The target is ribonuclease VapC from Pseudomonadota: MPADIAFDSNMVLYLLSTEEAKAETAARLLSQKGVVSVQVLNEVSNVMRRKWQMDWEEIDDFLQALMPVCIIRPLTLSVHRLGLDLARRHHFSIYDAMIVAAAIDSGCRVLYSEDMQHGFTVESLQIINPFHA

The starting nanobody, numbered sequentially along its chain: QLQLVESGGGLVQAGGSLRLSCTASGSVTIMGWFRQGPGKEREFVAVIFVFGNEAYYVDSVKGRFTISRDNAKNTLYLQMNSLKSEDTAVYYCAAIRVYEKPKFYWGKGTRVTVSS

A model of the two together, with the target as the first chain:
């Protein structure tokens, strides 16, 4: 089933933030059961490992708990091809491009992201910063 | 130092019910239950996000288990109904507390044995 909403890595990471208002917003948005691509899982895992020094078992424990919260989408070859095209056309980083491509491929209309340009539209996907004042 | 204190485990016949409790000594952002059956790896059972109060479950317990939280008492519950022999495990309360960075905390576990 197509989903309407997708999430960037920071939305998941804010579940683990000391910034209570952002953590509450992230939890509320994630409760709408949106798309999280495997690229987001890679980035979250990297932050947990490299920045927070979580061990591999702790990372696995968190990801197991996260999976029923979200709709997880793989990075297929077709998604990767779209992502490279988006990176070229719109100057996304490769990793951001994969997240955007996965959202488009999943039929999402909104991608929640703090770090990408608020209001930017690519195809039928709009990037929204939920913390934008 | 956050402490998690579990209770409620025991021996029960298949089809029976148990209620597990876990009290946290301080504030947490995420609480949940994991279990480890004989000869198996630890597996996720249920989670509740303290913000938003949403509950999520592994498929094998959906409809049979209910996770809930009493925010005033900082206590997590797992109501386990229609128990099956495959539910036999040590059940661990888990929580994530964020100081300067997130950290997992684990209870000592409470044993649940489901006899046929």
């Amino acid at each position: 089933m197509p989903a309407d909403i997708a999430f960037d890595s920071n939305m998941v990471l804010y579940l683990l933030s000391t910034e209570e208002a952002k953590a509450e917003t992230a939890a509320r948005l994630l409760s709408q059961k949106g798309v999280v691509s495997v690229q987001v899982l890679n980035e979250v895992s990297n932050v947990m490992r490299r920045k927070w020094q979580m061990d591999w078992e702790e990372i696995d424990d968190f990801l197991q708990a996260l999976m029923p919260v979200c709709i997880i989408r793989p990075l297929t070859l077709s998604v990767h091809r779209l992502g490279l095209d988006l990176a070229r056309r719109h100057h996304f980083s490769i990793y951001d491009a994969m997240i955007v491509a996965a959202a488009i491929d999943s039929g999402c209309r909104v991608l929640y992201s703090e770090d990408m340009q608020h209001g930017f539209t690519v195809e039928s996907l709009q990037i929204i910063n939920p913390f934008h004042a | 130092q956050l402490q998690l204190v579990e209770s409620g485990g025991g021996l029960v016949q298949a089809g029976g019910s148990l209620r597990l409790s876990c009290t946290a000594s301080g504030s947490v952002t995420i609480m949940g239950w994991f279990r480890q059956g004989p000869g198996k790896e630890r597996e996720f059972v249920a989670v509740i996000f303290v913000f938003g109060n949403e509950a999520y479950y592994v498929d094998s317990v959906k409809g049979r288990f209910t996770i809930s939280r009493d925010n005033a008492k900082n206590t997590l519950y797992l109501q386990m109904n229609s128990l099956k022999s495959e539910d036999t495990a040590v059940y661990y309360c888990a929580a994530i507390r964020v100081y300067e960075k997130p950290k997992f905390y684990w209870g000592k576990g409470t044993r649940v044995t489901v006899s046929s």

All structures and binding effects here are computed, so they would need confirming by experiment.

The first candidate combines F to I at position 51 with Y to V at position 99. By the model's reckoning, it is a far stronger binder than the start. I51 covers target A23 and E24 as the ring did, and position 99 still only grazes target T18. Binder P102 picks up target M54, but these small differences hardly explain the gain. Both substitutions enter the running best.

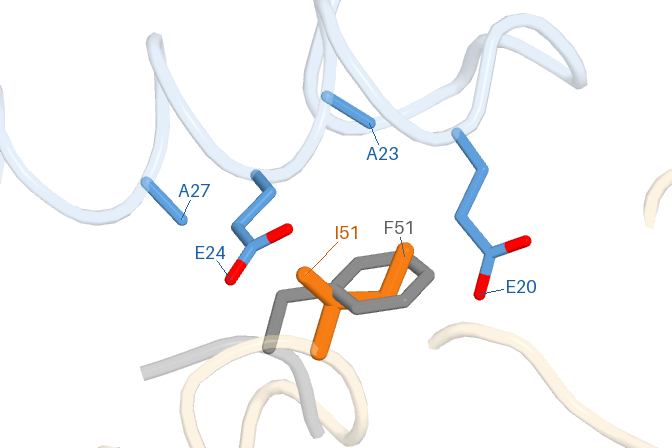
F to I at position 51, with the old side chain gray, the new one orange, and target E20, A23, E24 and A27 blue. Dashes in these pictures mark polar contacts in a single prediction; the description keeps to bonds found in a majority of the models.

Next come V to E at position 47 and F to N at position 104. Versus the running best, this pair is predicted to bind far worse. Binder F104 spans target M54, E58, D61 and F62, whereas N104 manages only D61 and a hydrogen bond to the E58 backbone. E47 puts a charge against nonpolar target A65 and V69. Either could be costly, and neither is kept.

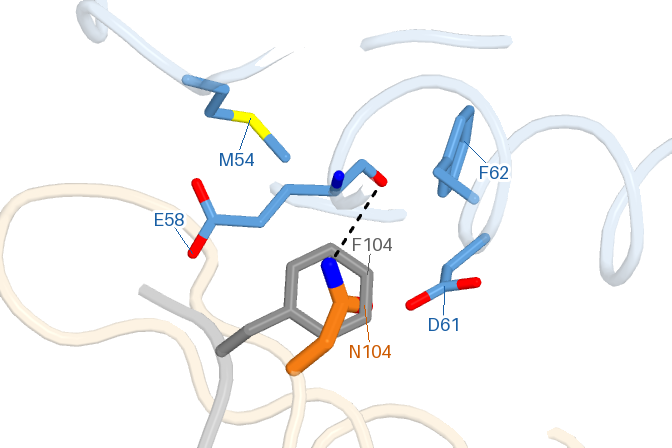
F to N at position 104, beside target M54, E58, D61 and F62.

With I to F at position 51, V to I at position 98 and P to K at position 102, the target is expected to find the binder a much looser partner. Each position gives up a target contact: A23, L16 and M54, respectively. Binder K101 also lets go of target W52 and Q53. The running best stands.

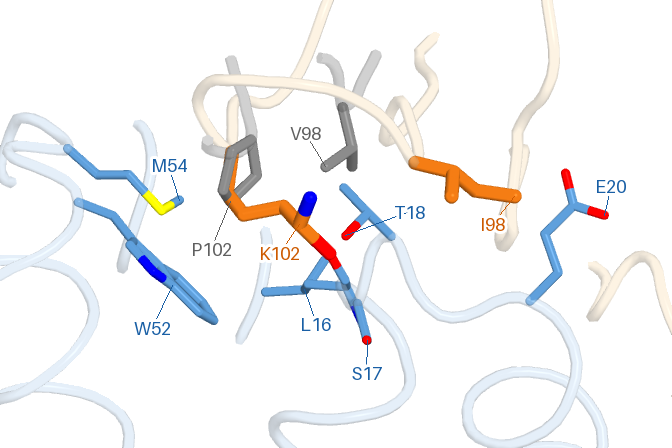
P to K at position 102 and V to I at position 98, near target L16, T18, W52 and M54.

Here's the takeaway for P to Q at position 102 with F to P at position 104: predicted binding deteriorates sharply. Q102 keeps target W52 but loses L16 and M54, P104 makes no lasting contact, and the binder shifts on the target. Stripping this hydrophobic cluster probably removes an anchor, and the pair is dropped.

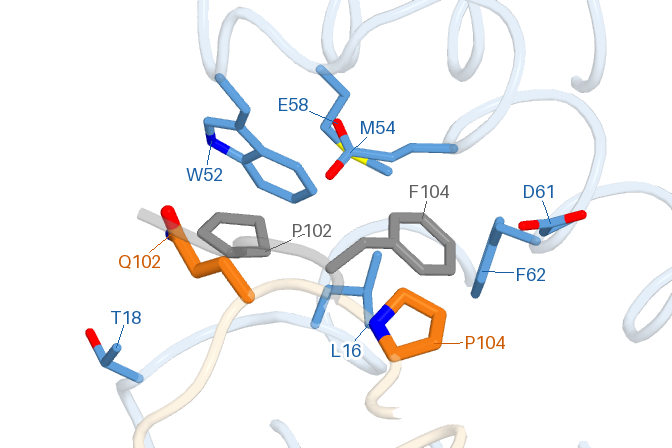
P to Q at position 102 and F to P at position 104, with target L16, W52, M54 and F62.

The candidate with T to N at position 29 and V to P at position 99 is modelled as far weaker than the running best and is set aside. Both positions only skim the target before and after, yet binder V47, F49 and I51 lose target A65, V69 and A23, respectively. Proline's restricted backbone may disturb the fit indirectly.

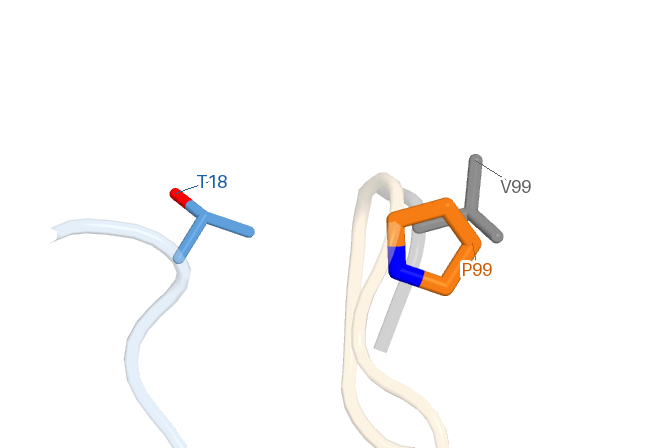
V to P at position 99, near target T18.

Versus the running best, I to M at position 51 plus P to M at position 102 is computed to bind far worse. M51 leaves target A23 and E24. M102 reaches target M48 and F62 but abandons W52, and binder K101 loses its hydrogen bond to target Q53. Extra reach apparently cannot replace the fit of compact side chains, so neither stays.

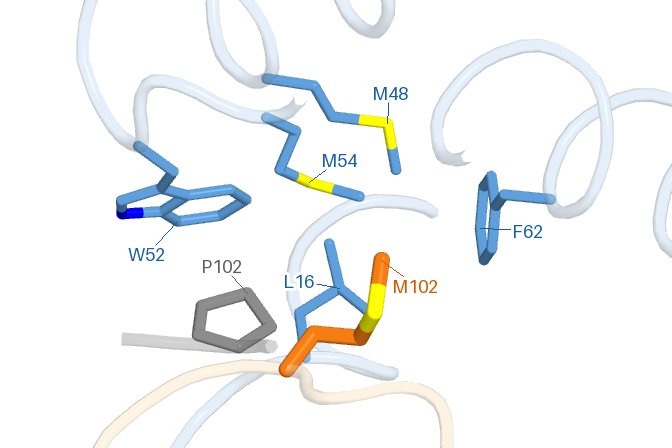
P to M at position 102, among target L16, M48, W52, M54 and F62.

Engineer in G to I at position 52, and the target is predicted to gain a tighter partner. Glycine has no consistent contact, while isoleucine rests against target A27 and R28. The likely benefit is nonpolar surface buried against alanine and the aliphatic stem of arginine. This becomes the running best, despite binder E54 losing target S31.

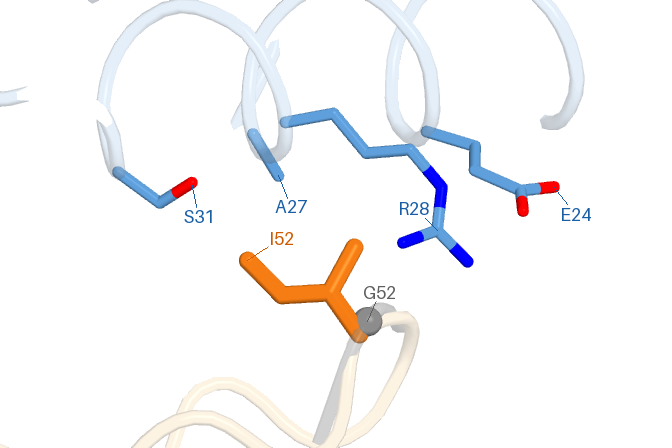
G to I at position 52, facing target E24, A27, R28 and S31.

For T to N at position 29, M to W at position 31 and F to Y at position 49, the takeaway is that modelled binding improves. Y49 keeps target V69 and trades L15 for a hydrogen bond to the A65 backbone. Position 29 loses its faint touch on target L15, and neither residue at 31 holds a target contact. All three carry forward, though this comparison cannot assign the credit.

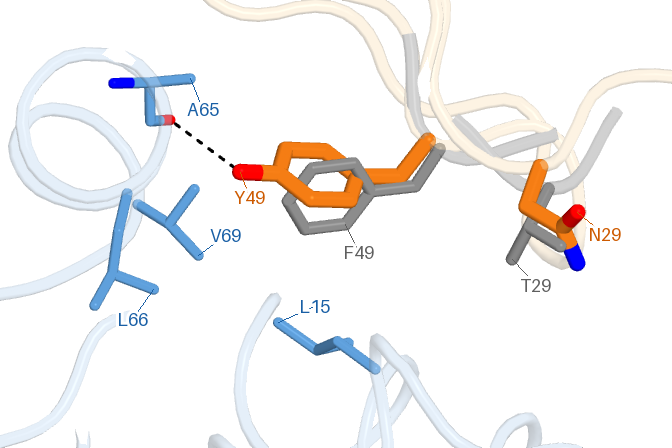
F to Y at position 49 and T to N at position 29, with target L15, A65, L66 and V69.

Now take Y to I at position 49, V to I at position 98 and K to H at position 101. The model rates this about as good a binder as the running best, which stays. I49 forfeits target A65 and V69, I98 keeps L16, S17 and T18, and H101 retains W52 without bonding to Q53. The lost hydrogen bonds seem dispensable here.

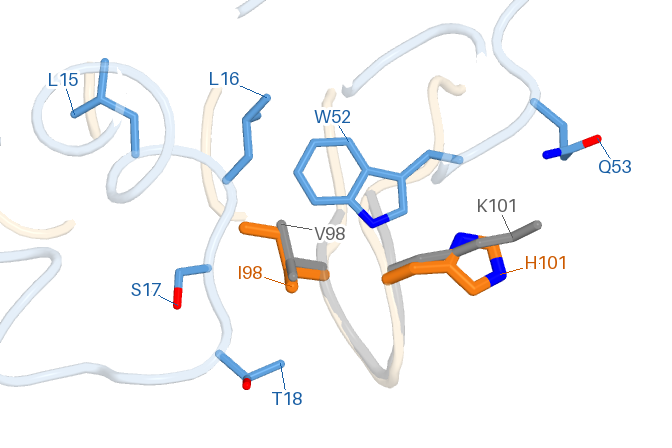
V to I at position 98 and K to H at position 101, near target L16, S17, T18, W52 and Q53.

Against the running best, I to Y at position 30, Y to N at position 49 and F to L at position 104 together are predicted to bind worse. Y30 turns glancing contacts into packing with target L15 and L16, plus a hydrogen bond to the L15 backbone. However, N49 loses target A65 and V69, and L104 keeps only E58. The losses seem to outweigh the gain, and the set is discarded.

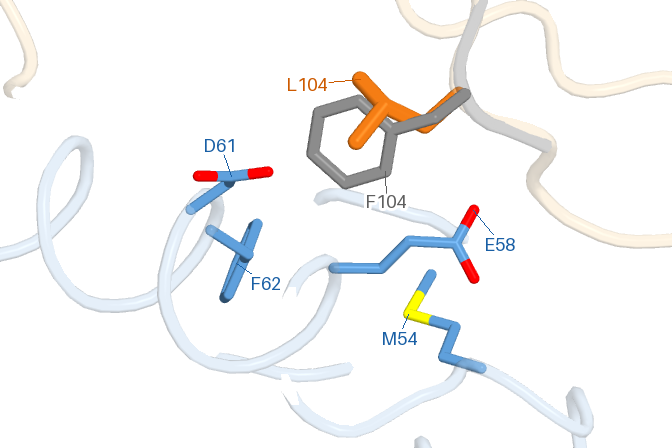
F to L at position 104, beside target M54, E58, D61 and F62.

If Y to F at position 49 goes in alone, the target is expected to find an essentially unchanged partner. F49 keeps target V69 and swaps the A65 hydrogen bond for packing against L15. That suggests the earlier improvement owes more to binder N29 or W31, in a way the contacts don't explain. Y49 stays.

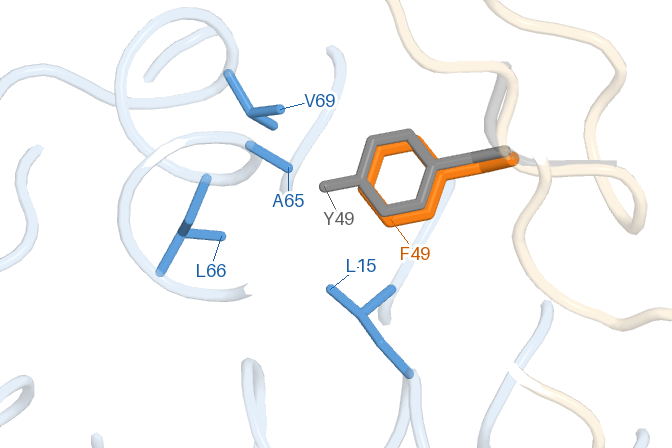
Y to F at position 49, among target L15, A65, L66 and V69.

The takeaway for E to Y at position 100 with K to I at position 101: computed binding holds about steady. Position 100 still just brushes target T18. I101 lies against target W52 but cannot hydrogen-bond to Q53, while binder W106 gains a bond to target E58. Lysine's charge looks optional, but neither substitution is adopted.

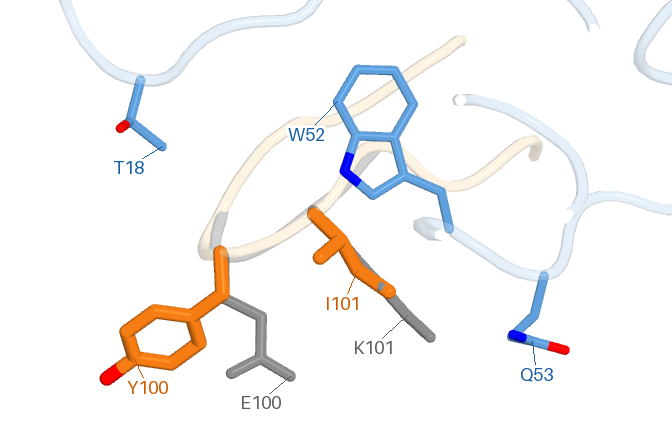
K to I at position 101 and E to Y at position 100, with target T18, W52 and Q53.

By the model's reckoning, I to M at position 96, K to H at position 101 and P to N at position 102 make a weaker binder than the running best, which is retained. M96 still meets target L16, but H101 disengages and N102 holds only W52, losing L16 and M54. Since histidine is tolerated in an earlier candidate, replacing proline is a likelier cause.

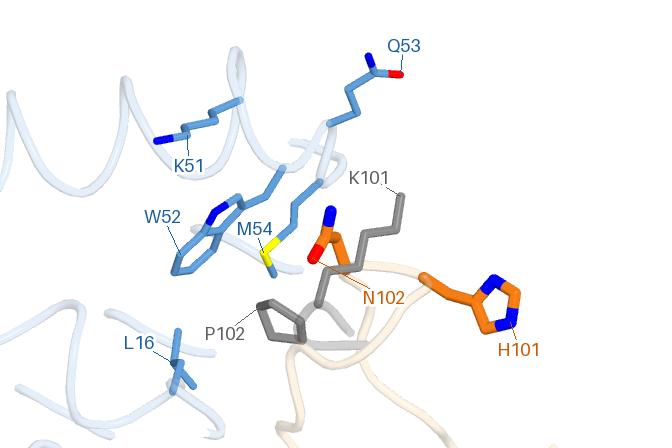
P to N at position 102 and K to H at position 101, near target L16, W52, Q53 and M54.

Versus the running best, a candidate with Y to F at position 56, V to A at position 98 and V to Y at position 99 is predicted to bind worse. F56 retains target P68 and V69 and adds S31, while little A98 loses L16 and S17. Y99 remains peripheral, though binder P102 loses target M54. Thinner packing along this binder loop may be responsible, and nothing carries forward.

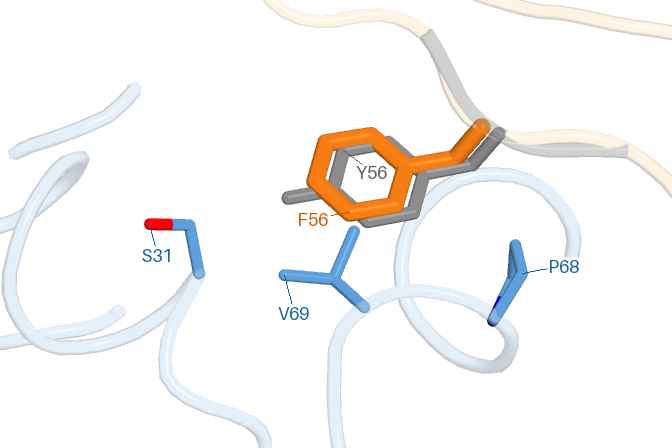
Y to F at position 56, beside target S31, P68 and V69.

Build in Y to H at position 56, V to L at position 98 and F to L at position 104, and the model gives the target a much looser partner. The three positions lose, respectively, target P68, the S17 and T18 pair, and M54. Binder V47 and Y49 also release target A65. The damage is plausibly cumulative, and the running best is unchanged.

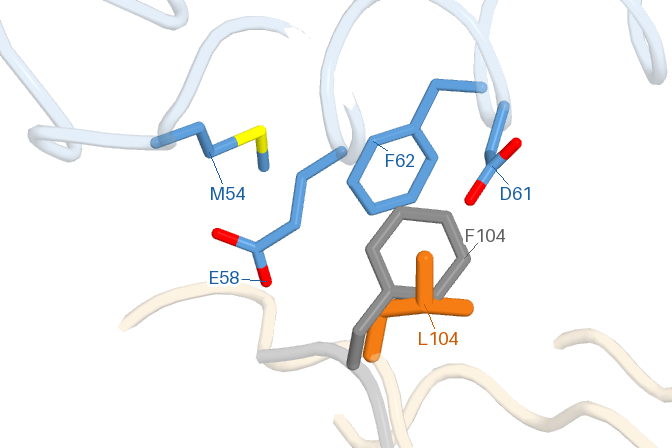
F to L at position 104, with target M54, E58, D61 and F62.

Here's the takeaway for V to E at position 99: predicted binding stays about level. Both side chains scarcely reach target T18, which probably explains why a charge is tolerated. V99 remains.

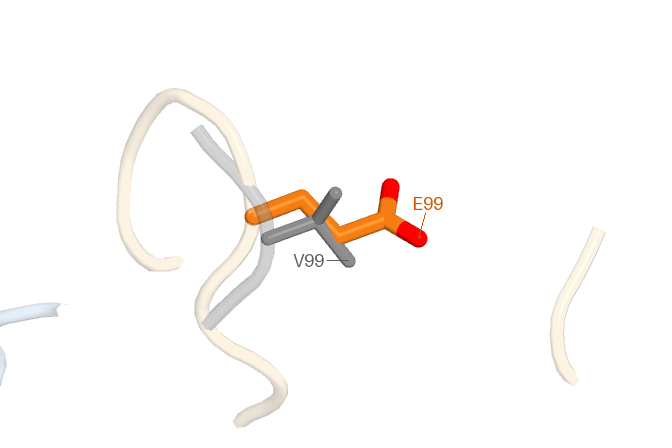
V to E at position 99, with no target residue close enough to draw.

The overall best carries N29, W31, Y49, I51, I52 and V99, has a confidently modelled interface, and is predicted to bind far better than the start: QLQLVESGGGLVQAGGSLRLSCTASGSVNIWGWFRQGPGKEREFVAVIYVIINEAYYVDSVKGRFTISRDNAKNTLYLQMNSLKSEDTAVYYCAAIRVVEKPKFYWGKGTRVTVSS

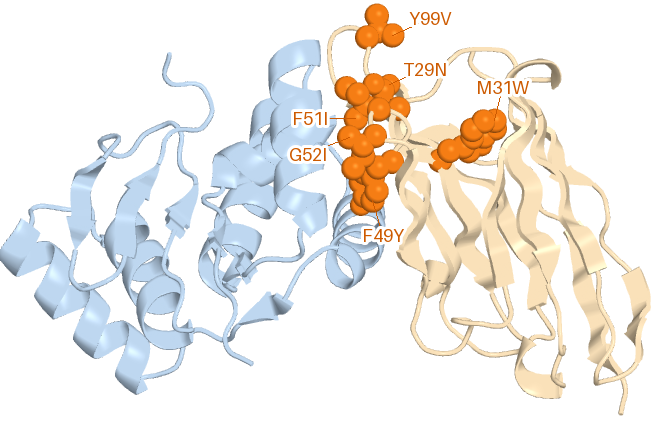
The final complex, with the target pale blue, the binder pale orange and side chains that differ from the start as orange spheres.

The predictions favor a closely fitted, largely hydrophobic binder face. Keep aromatic F104 across target M54, E58, D61 and F62, and compact P102 against target L16, W52 and M54. Every candidate replacing either fares worse, although always alongside other substitutions. Branched I51 and I52 suit the target helix from A23 to R28, with I52 the only gain shown in isolation. Valine or isoleucine at 98 can cover target L16 to T18, while binder F44, V47 and Y56 line the target's Q64 to V69 stretch. Binder R42, never varied, forms salt bridges with target E57 and D61.

There is latitude at binder position 49, where F and Y are comparable, at 101, where H or I can maintain contact with target W52, and at 99, where E matches V. The predictions disfavor combinations that put a charge at 47, F or M at 51, or P or Y at 99, or that thin the packing at 98, 102 and 104.